# Designing an antibody Fv against a Rhodobacterales succinate dehydrogenase

The surface this binder covers is formed by two helical stretches of a succinate dehydrogenase from Rhodobacterales. One presents a glutamate, an arginine and an isoleucine, and the other a tyrosine, a glutamate and neighbouring valines. All structures and binding outcomes described here are computed predictions, not measurements.

The target sequence, possibly a single domain: MRRVTLIIASLAALGACSELSAEGDRIARASAKGVVNGVVANQFPGMNVAPITDCIIDNAAISEVYMIAEAAVVGPTPATSQLILDIAQRPATVECAANTALDSVLLGVR

The starting Fv: VH: EVQLQQSGTVLARPGASVKMSCEASGYLSPFQVMHWVKQRPGQGLEWIGAISLESGNTSYIQKFKGKAKLTAVTSTTSVYMELSSLTNEDSAVYYCTLSNIPYMENYWGQGTLVTVSA VL: EIVLTQSPVTLSVTPGDSVSLSCRASRDINELLHWFQQTSHESPRLLIKYADILDSGIPSRFSGSGSGTDFTLSINSVETEDFGMYFCQQVFNTPHTFGGGTKLEIK

This is the structural model for those sequences.
Amino acid sequence: MRRVTLIIASLAALGACSELSAEGDRIARASAKGVVNGVVANQFPGMNVAPITDCIIDNAAISEVYMIAEAAVVGPTPATSQLILDIAQRPATVECAANTALDSVLLGVR
Amino acid sequence: EVQLQQSGTVLARPGASVKMSCEASGYLSPFQVMHWVKQRPGQGLEWIGAISLESGNTSYIQKFKGKAKLTAVTSTTSVYMELSSLTNEDSAVYYCTLSNIPYMENYWGQGTLVTVSA
Amino acid sequence: EIVLTQSPVTLSVTPGDSVSLSCRASRDINELLHWFQQTSHESPRLLIKYADILDSGIPSRFSGSGSGTDFTLSINSVETEDFGMYFCQQVFNTPHTFGGGTKLEIK
């Protein structure tokens, strides 16, 4: 009977393959956007959530982005939703979202 | 190199169930997700669902919810798909495919032919 | 569910011709699109991942482009082994739907 040993190594150890990590990082962030949009839209119905989504992704650790990106494939769980909401409540995320909302109002002609 | 080996051809009667397997060999990178794809003769590719090898979480296209069941065994690199209440419409080749996002890897099995006939 | 529309349905060409195959998504899927080749009754083969990244071992005559809703697979100087079916797949959201395919056939 073969055994699968899932070793979750730190990203720093996996980051020794920096070229692959950079592309995987970019793709994981793109994949996570759909999941974050869905969770945030449930919290703020009728609102354009794209700017908030970017703020959440930008203020997530890379391991958190990978976990969210997996949910794009297998669907979000309550743990996925809680993680996204926790990131959304971080001071840096709130500041990012507030600045983005202010920029949208000030540049509303665009 | 990762290789995916699928179980052999299935001959089944309408109303039965079938359980097929997909086994990965070689070193697996983290964050692997096993997907299942259906192809009826002379037709295109249809995504069925996926299972995370790490978490066991699953997703299905609506058409296959309640029809297909994906499971993984934590002590092996094997994933199983069970199709229930078989009809002639289930006659197809079923592929497993393994992918991850951080490493941008994608592997395909050889396919399992399922034939449902009275 | 995201619909992928491939065109043309069939493309008849002579070896040596250069061709482009189209895949159009029903909504913005960023760059999260794969291209597969299926020749004869074998498993599909990944050609292009994430719109424009050539998979390992795929000849450089294949290239991909596009983002958002419009994607193109290009084959520069078609070779005899290239004839077969080509499918696009979006990996933006579940279900990870496929296009209907384009048949590349010899003229």

Numbering is sequential along each chain, not by an antibody scheme. Binder residues are marked heavy-chain or light-chain. Each round modifies the best design so far, called the reference, and is compared with it.

1. Heavy-chain P102L replaces a CDR-H3 proline lying against target Tyr66, and light-chain F92L a CDR-L3 ring that grazes target Gly34 and Ala72. The pair is predicted to be detrimental to binding and is dropped. The variant cannot be placed reliably on the target. Losing proline may loosen the loop, but the two effects cannot be separated.

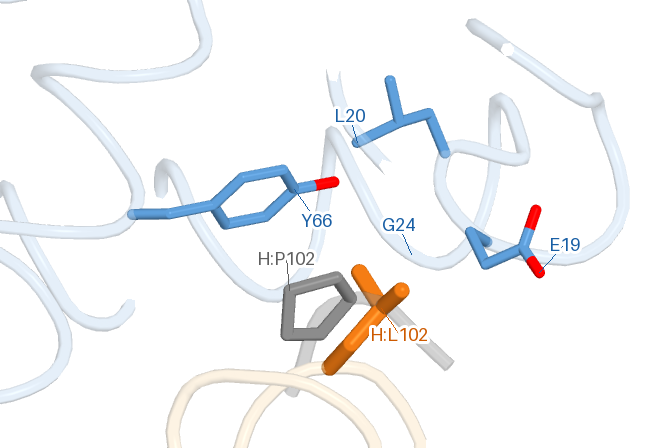
Heavy-chain P102L near target Gly24 and Tyr66, with the old side chain gray, the new one orange and target residues blue. In every panel, a dashed line is a polar contact in that particular model; the description keeps to bonds found in a majority of the models.

2. Heavy-chain E54R, N57D and P102K alter a CDR-H2 glutamate with no regular partner, an asparagine resting on target Val74, and the proline beside target Tyr66. The binder is predicted to hold about as firmly, so the reference stays. In a shifted pose, the arginine forms a salt bridge with target Glu70, while the aspartate and lysine keep their predecessors' contacts. A new charge pair evidently does not guarantee a net gain.

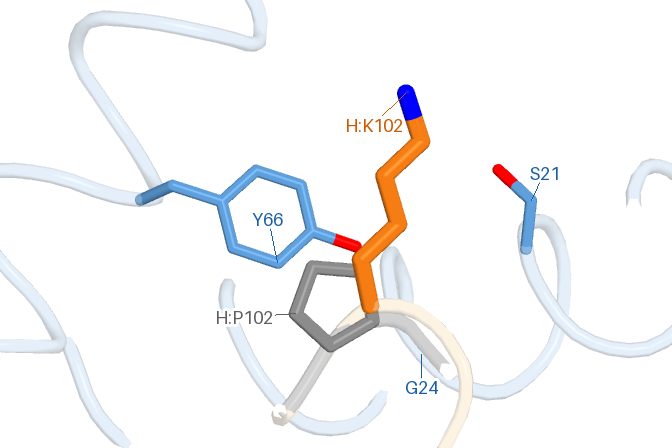
Heavy-chain P102K with target Ser21, Gly24 and Tyr66.

3. Heavy-chain F31Y changes the CDR-H1 ring on target Tyr66. Light-chain L32Y changes a CDR-L1 contact with target Ala30 and Ser31, and light-chain T94G a CDR-L3 contact with target Val73. Judged against the reference, the set confers diminished predicted binding and is discarded. No dependable pose emerges. The added hydroxyls may be costly to bury, or glycine may sacrifice packing.

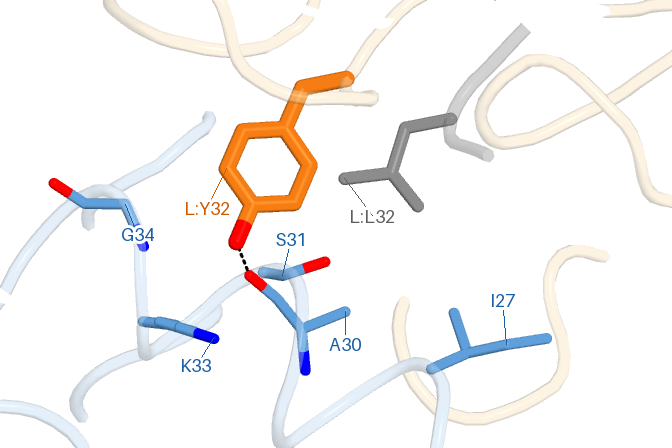
Light-chain L32Y with target Ile27, Ala30 and Ser31.

4. Heavy-chain P102L returns at target Tyr66, with heavy-chain Y103F, at a site lacking a stable contact, and light-chain H96Y, where histidine meets target Val73. The target is expected to find this a looser partner, and the reference stands. The new contacts are uncertain. Leucine at heavy-chain 102 has now featured in two losses, though never alone.

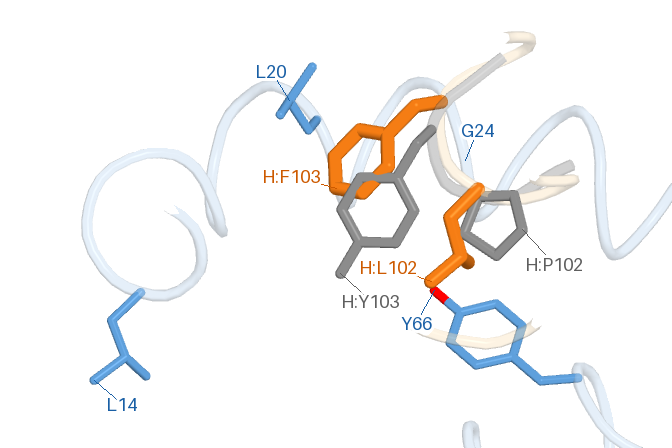
Heavy-chain P102L and Y103F with target Leu20, Gly24 and Tyr66.

5. In CDR-H2, heavy-chain A50I enlarges an alanine that brushes target Val73 and Val74, and heavy-chain L53E adds charge at a position with no lasting contact. Together they greatly weaken predicted binding, and neither is kept. The pose is unresolved, but isoleucine could crowd the valines, or the new acid could repel target Glu70.

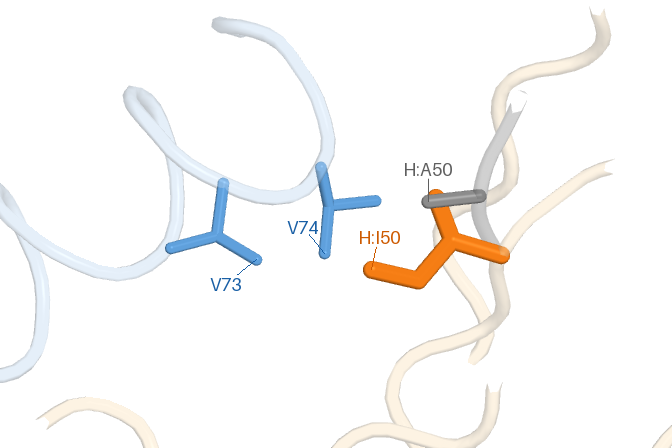
Heavy-chain A50I with target Val73 and Val74.

6. Heavy-chain V33L lengthens a CDR-H1 side chain touching target Val73, and heavy-chain E54R again replaces the unpartnered glutamate. The pair is predicted to be beneficial and becomes the reference. The leucine reaches target Glu70 as well as Val73, and the arginine pairs with that glutamate. As the pose shifts, heavy-chain Phe31 gains target Met67, heavy-chain Ile101 gains target Tyr66, and heavy-chain Ser59 hydrogen-bonds to the backbone of target Val73. Light-chain Leu32 loses its contacts. Since the arginine brought no net gain in round 2, fuller packing and charge pairing may be working together.

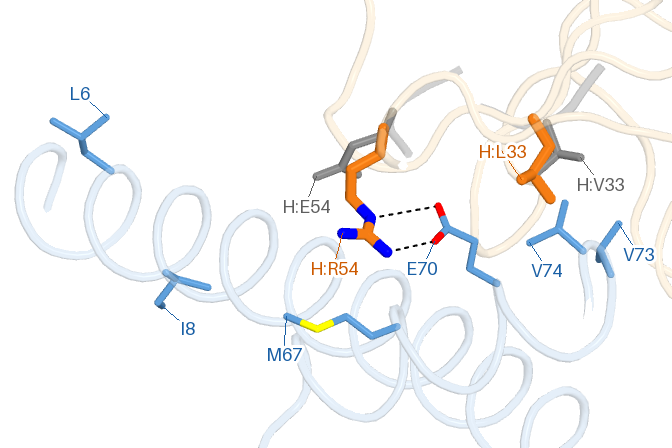
Heavy-chain V33L and E54R with target Met67, Glu70, Val73 and Val74.

7. Heavy-chain I101L reshapes a CDR-H3 residue now nestled against target Tyr66, Ala69 and Glu70, while light-chain T94S removes a methyl beside target Val73. The binder is predicted to hold less firmly, so both are dropped. In the altered pose, the leucine only skims target Ile27. The serine still touches target Val73 and hydrogen-bonds to the backbone there and at target Ala72. Lost isoleucine packing is the likelier cause, suggesting that branching matters even at equal size.

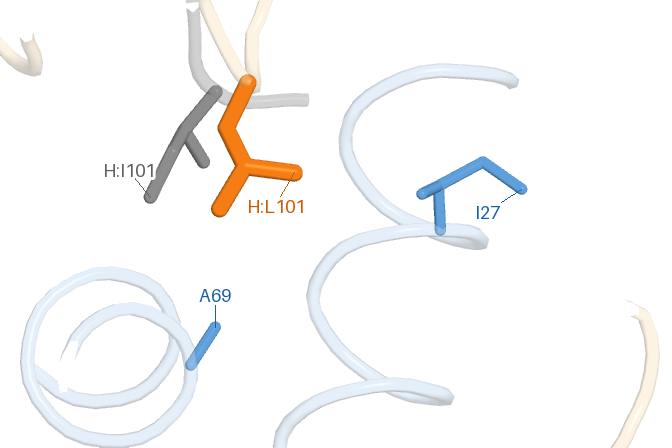
Heavy-chain I101L with target Ile27 and Ala69, the old binder overlaid on the new pose.

8. Light-chain T94S, at target Val73, now accompanies heavy-chain N57D, at target Val74. They confer essentially no change in predicted binding and are not adopted. Both retain their packing, and the serine repeats its backbone bonds. The pose moves, with light-chain His96 gaining a hydrogen bond to the target backbone and heavy-chain Ser59 losing its own, perhaps an even trade. This points further toward the leucine as the problem in round 7.

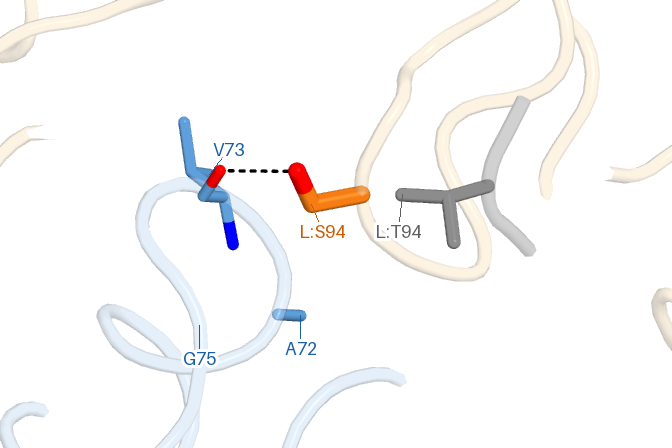
Light-chain T94S with target Ala72, Val73 and Gly75.

9. The same positions, facing target Val74 and Val73, receive heavy-chain N57L and light-chain T94W. The target is expected to find this a far looser partner, and the reference remains. No trustworthy pose results. Tryptophan is plausibly too bulky where threonine and serine fit, although the leucine may contribute.

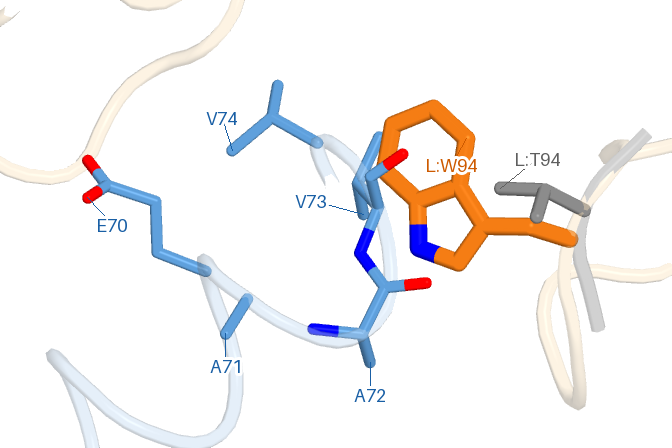
Light-chain T94W with target Ala72, Val73 and Val74, the variant overlaid on the earlier design's pose.

10. Heavy-chain R54V replaces the arginine paired with target Glu70, and light-chain I53R a CDR-L2 isoleucine lightly touching target Glu23. They sharply weaken predicted binding and are rejected. The geometry is uncertain, but valine cannot form a salt bridge, and an arginine near a different glutamate apparently does not compensate.

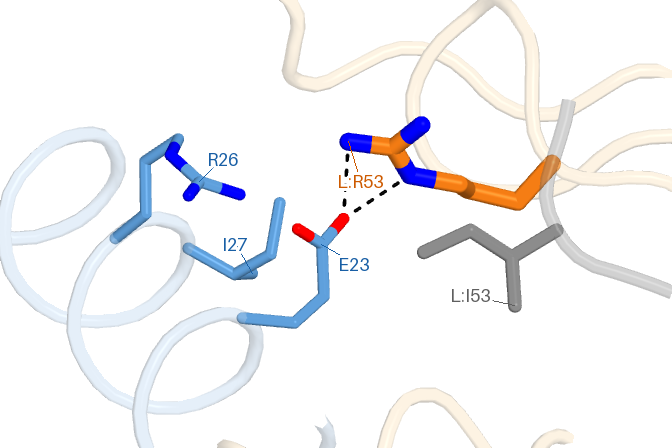
Light-chain I53R with target Glu23, Arg26 and Ile27.

11. Light-chain E31I and N93A change residues without consistent contacts in the reference, alongside light-chain T94S at target Val73. The trio is predicted to be roughly neutral and is not retained. The isoleucine meets target Ile27, the alanine grazes target Ala72, and the serine bonds to the backbone as before. The shifted pose adds packing through heavy-chain Met104 but costs the heavy-chain Ser59 hydrogen bond, so gains and losses may cancel.

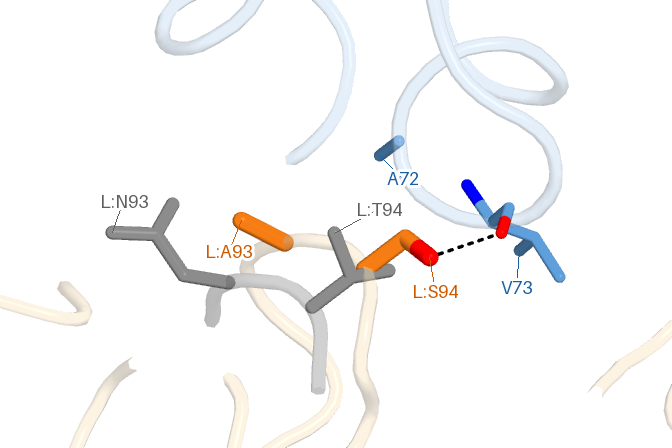
Light-chain T94S and N93A with target Ala72 and Val73.

12. Heavy-chain I101W replaces the isoleucine against target Tyr66, Ala69 and Glu70. Light-chain I53V trims a marginal contact with target Glu23, and light-chain H96Y enlarges the ring on target Val73. The binder is predicted to hold much less firmly and is set aside. Its placement is unclear, though larger rings could overfill closely fitted sites.

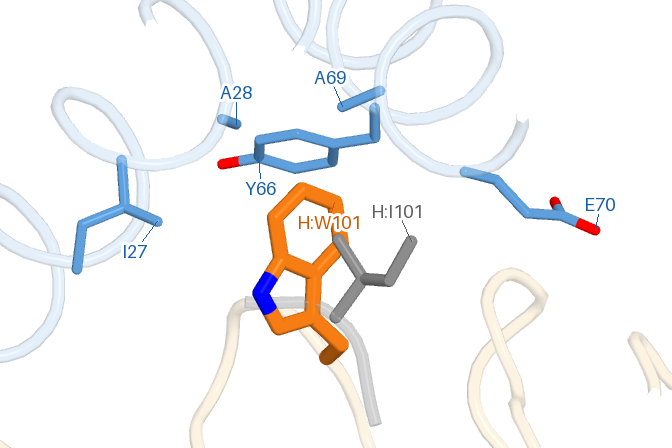
Heavy-chain I101W with target Ile27, Tyr66, Ala69 and Glu70.

13. Light-chain L32M, Y50R and T94I replace a now disengaged leucine, a CDR-L2 tyrosine covering target Ile27, and the threonine on target Val73. They confer greatly diminished predicted binding, leaving the reference in place. Without a credible pose, the reasons are tentative: arginine may be a poor cover for a nonpolar side chain, and isoleucine may be too large for the threonine's site.

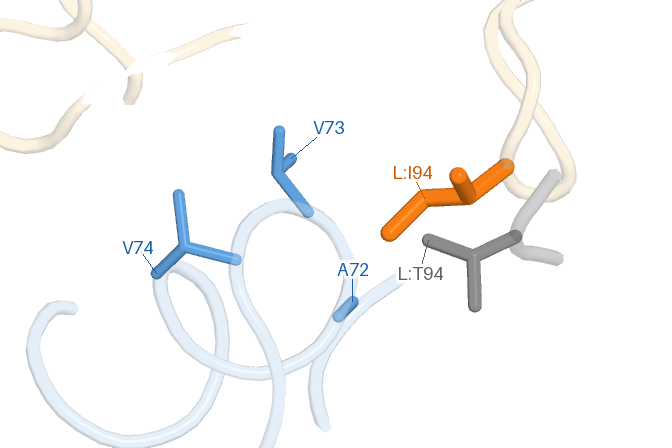
Light-chain T94I with target Ala72, Val73 and Val74.

14. Heavy-chain L33T changes the leucine spanning target Glu70 and Val73, and heavy-chain I51P a CDR-H2 residue just reaching target Val74. The result is expected to be a much looser partner and is discarded. Its contacts cannot be assigned. Shorter, polar threonine may give up packing, while proline, lacking a backbone NH, may distort the loop's base.

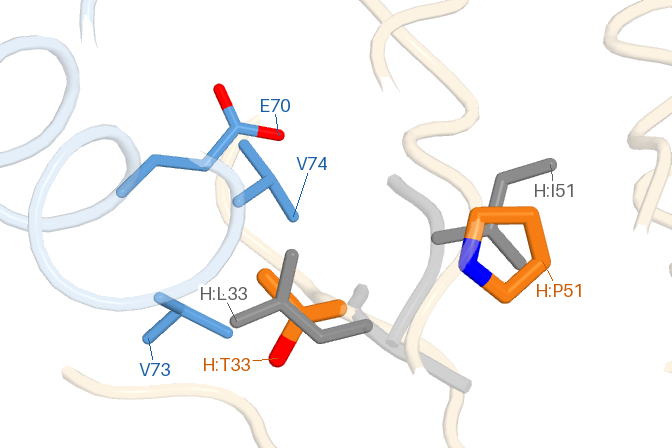
Heavy-chain L33T and I51P with target Glu70, Val73 and Val74.

15. Heavy-chain N57D and T58I change residues that respectively rest on and brush target Val74, while light-chain L32F replaces the disengaged leucine. The set greatly strengthens predicted binding and becomes the reference. The phenylalanine settles on target Ala30, and both heavy-chain positions touch as before. Heavy-chain Leu33 gains target Val74 and heavy-chain Met104 gains target Glu23, while heavy-chain Pro102 leaves target Ala28. The aspartate appeared in two neutral rounds, which hints at the other replacements. A rigid, nonpolar ring may suit light-chain 32 better than tyrosine or methionine, but no variant isolates it.

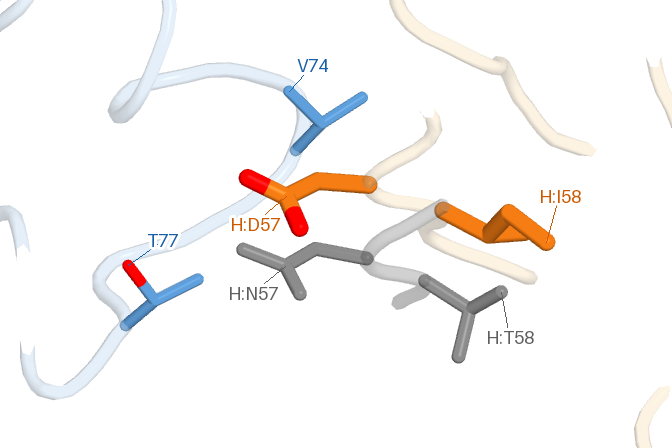
Heavy-chain N57D and T58I with target Val74 and Thr77.

16. Heavy-chain L33F enlarges the residue on target Glu70, Val73 and Val74. Heavy-chain I51F and S55A alter faint contacts with target Val74 and Glu70, respectively. The combination is predicted to be about neutral, so the reference stays. Heavy-chain Phe33 keeps the leucine's partners, and the other two make no lasting contact. The pose shifts, and extra packing around target Glu70 may offset hydrogen bonds lost from heavy-chain Ser52 and Ser59.

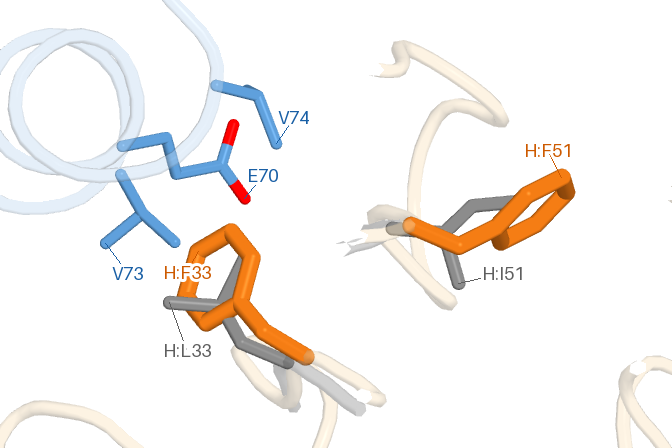
Heavy-chain L33F and I51F with target Glu70, Val73 and Val74.

The best design overall comes from round 15 and is predicted to bind far better than the start, with a confidently modelled interface. It carries heavy-chain V33L, E54R, N57D and T58I, and light-chain L32F.

The final Fv: VH: EVQLQQSGTVLARPGASVKMSCEASGYLSPFQLMHWVKQRPGQGLEWIGAISLRSGDISYIQKFKGKAKLTAVTSTTSVYMELSSLTNEDSAVYYCTLSNIPYMENYWGQGTLVTVSA VL: EIVLTQSPVTLSVTPGDSVSLSCRASRDINEFLHWFQQTSHESPRLLIKYADILDSGIPSRFSGSGSGTDFTLSINSVETEDFGMYFCQQVFNTPHTFGGGTKLEIK

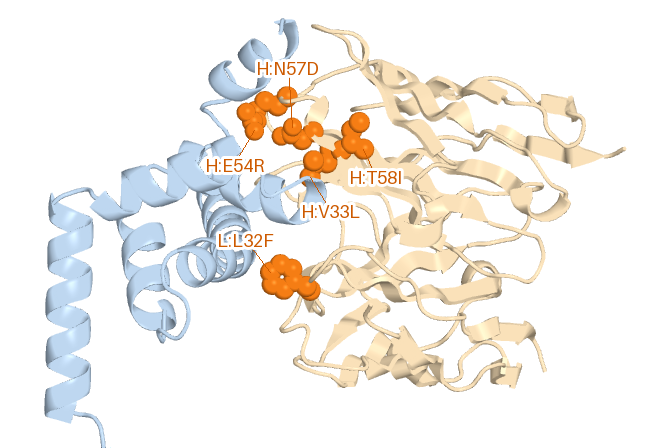
The final complex, with the target pale blue, the binder pale orange and side chains that differ from the start as orange spheres.

The predictions favor a binder that surrounds target Val73 and Val74 closely while giving target Glu70 polar partners. At the valines, that means leucine or phenylalanine at heavy-chain 33, aspartate or asparagine at heavy-chain 57, threonine or serine at light-chain 94, and light-chain His96, supported by heavy-chain Ser59. At the glutamate, it means the positive charge of heavy-chain Arg54 and a hydrogen bond from heavy-chain Ser52. Nonpolar heavy-chain Phe31, Ile101 and Pro102 enclose target Tyr66. On the other helix, aromatic light-chain Tyr50 and Phe32 cover target Ile27 and Ala30, while light-chain Glu31 pairs with target Arg26.

Because replacements always came in groups, the cautions are inferences. The predictions disfavor extra bulk at heavy-chain 50 and light-chain 94 and 96, reshaping heavy-chain Ile101, proline at heavy-chain 51, and giving up heavy-chain Arg54 or light-chain Tyr50.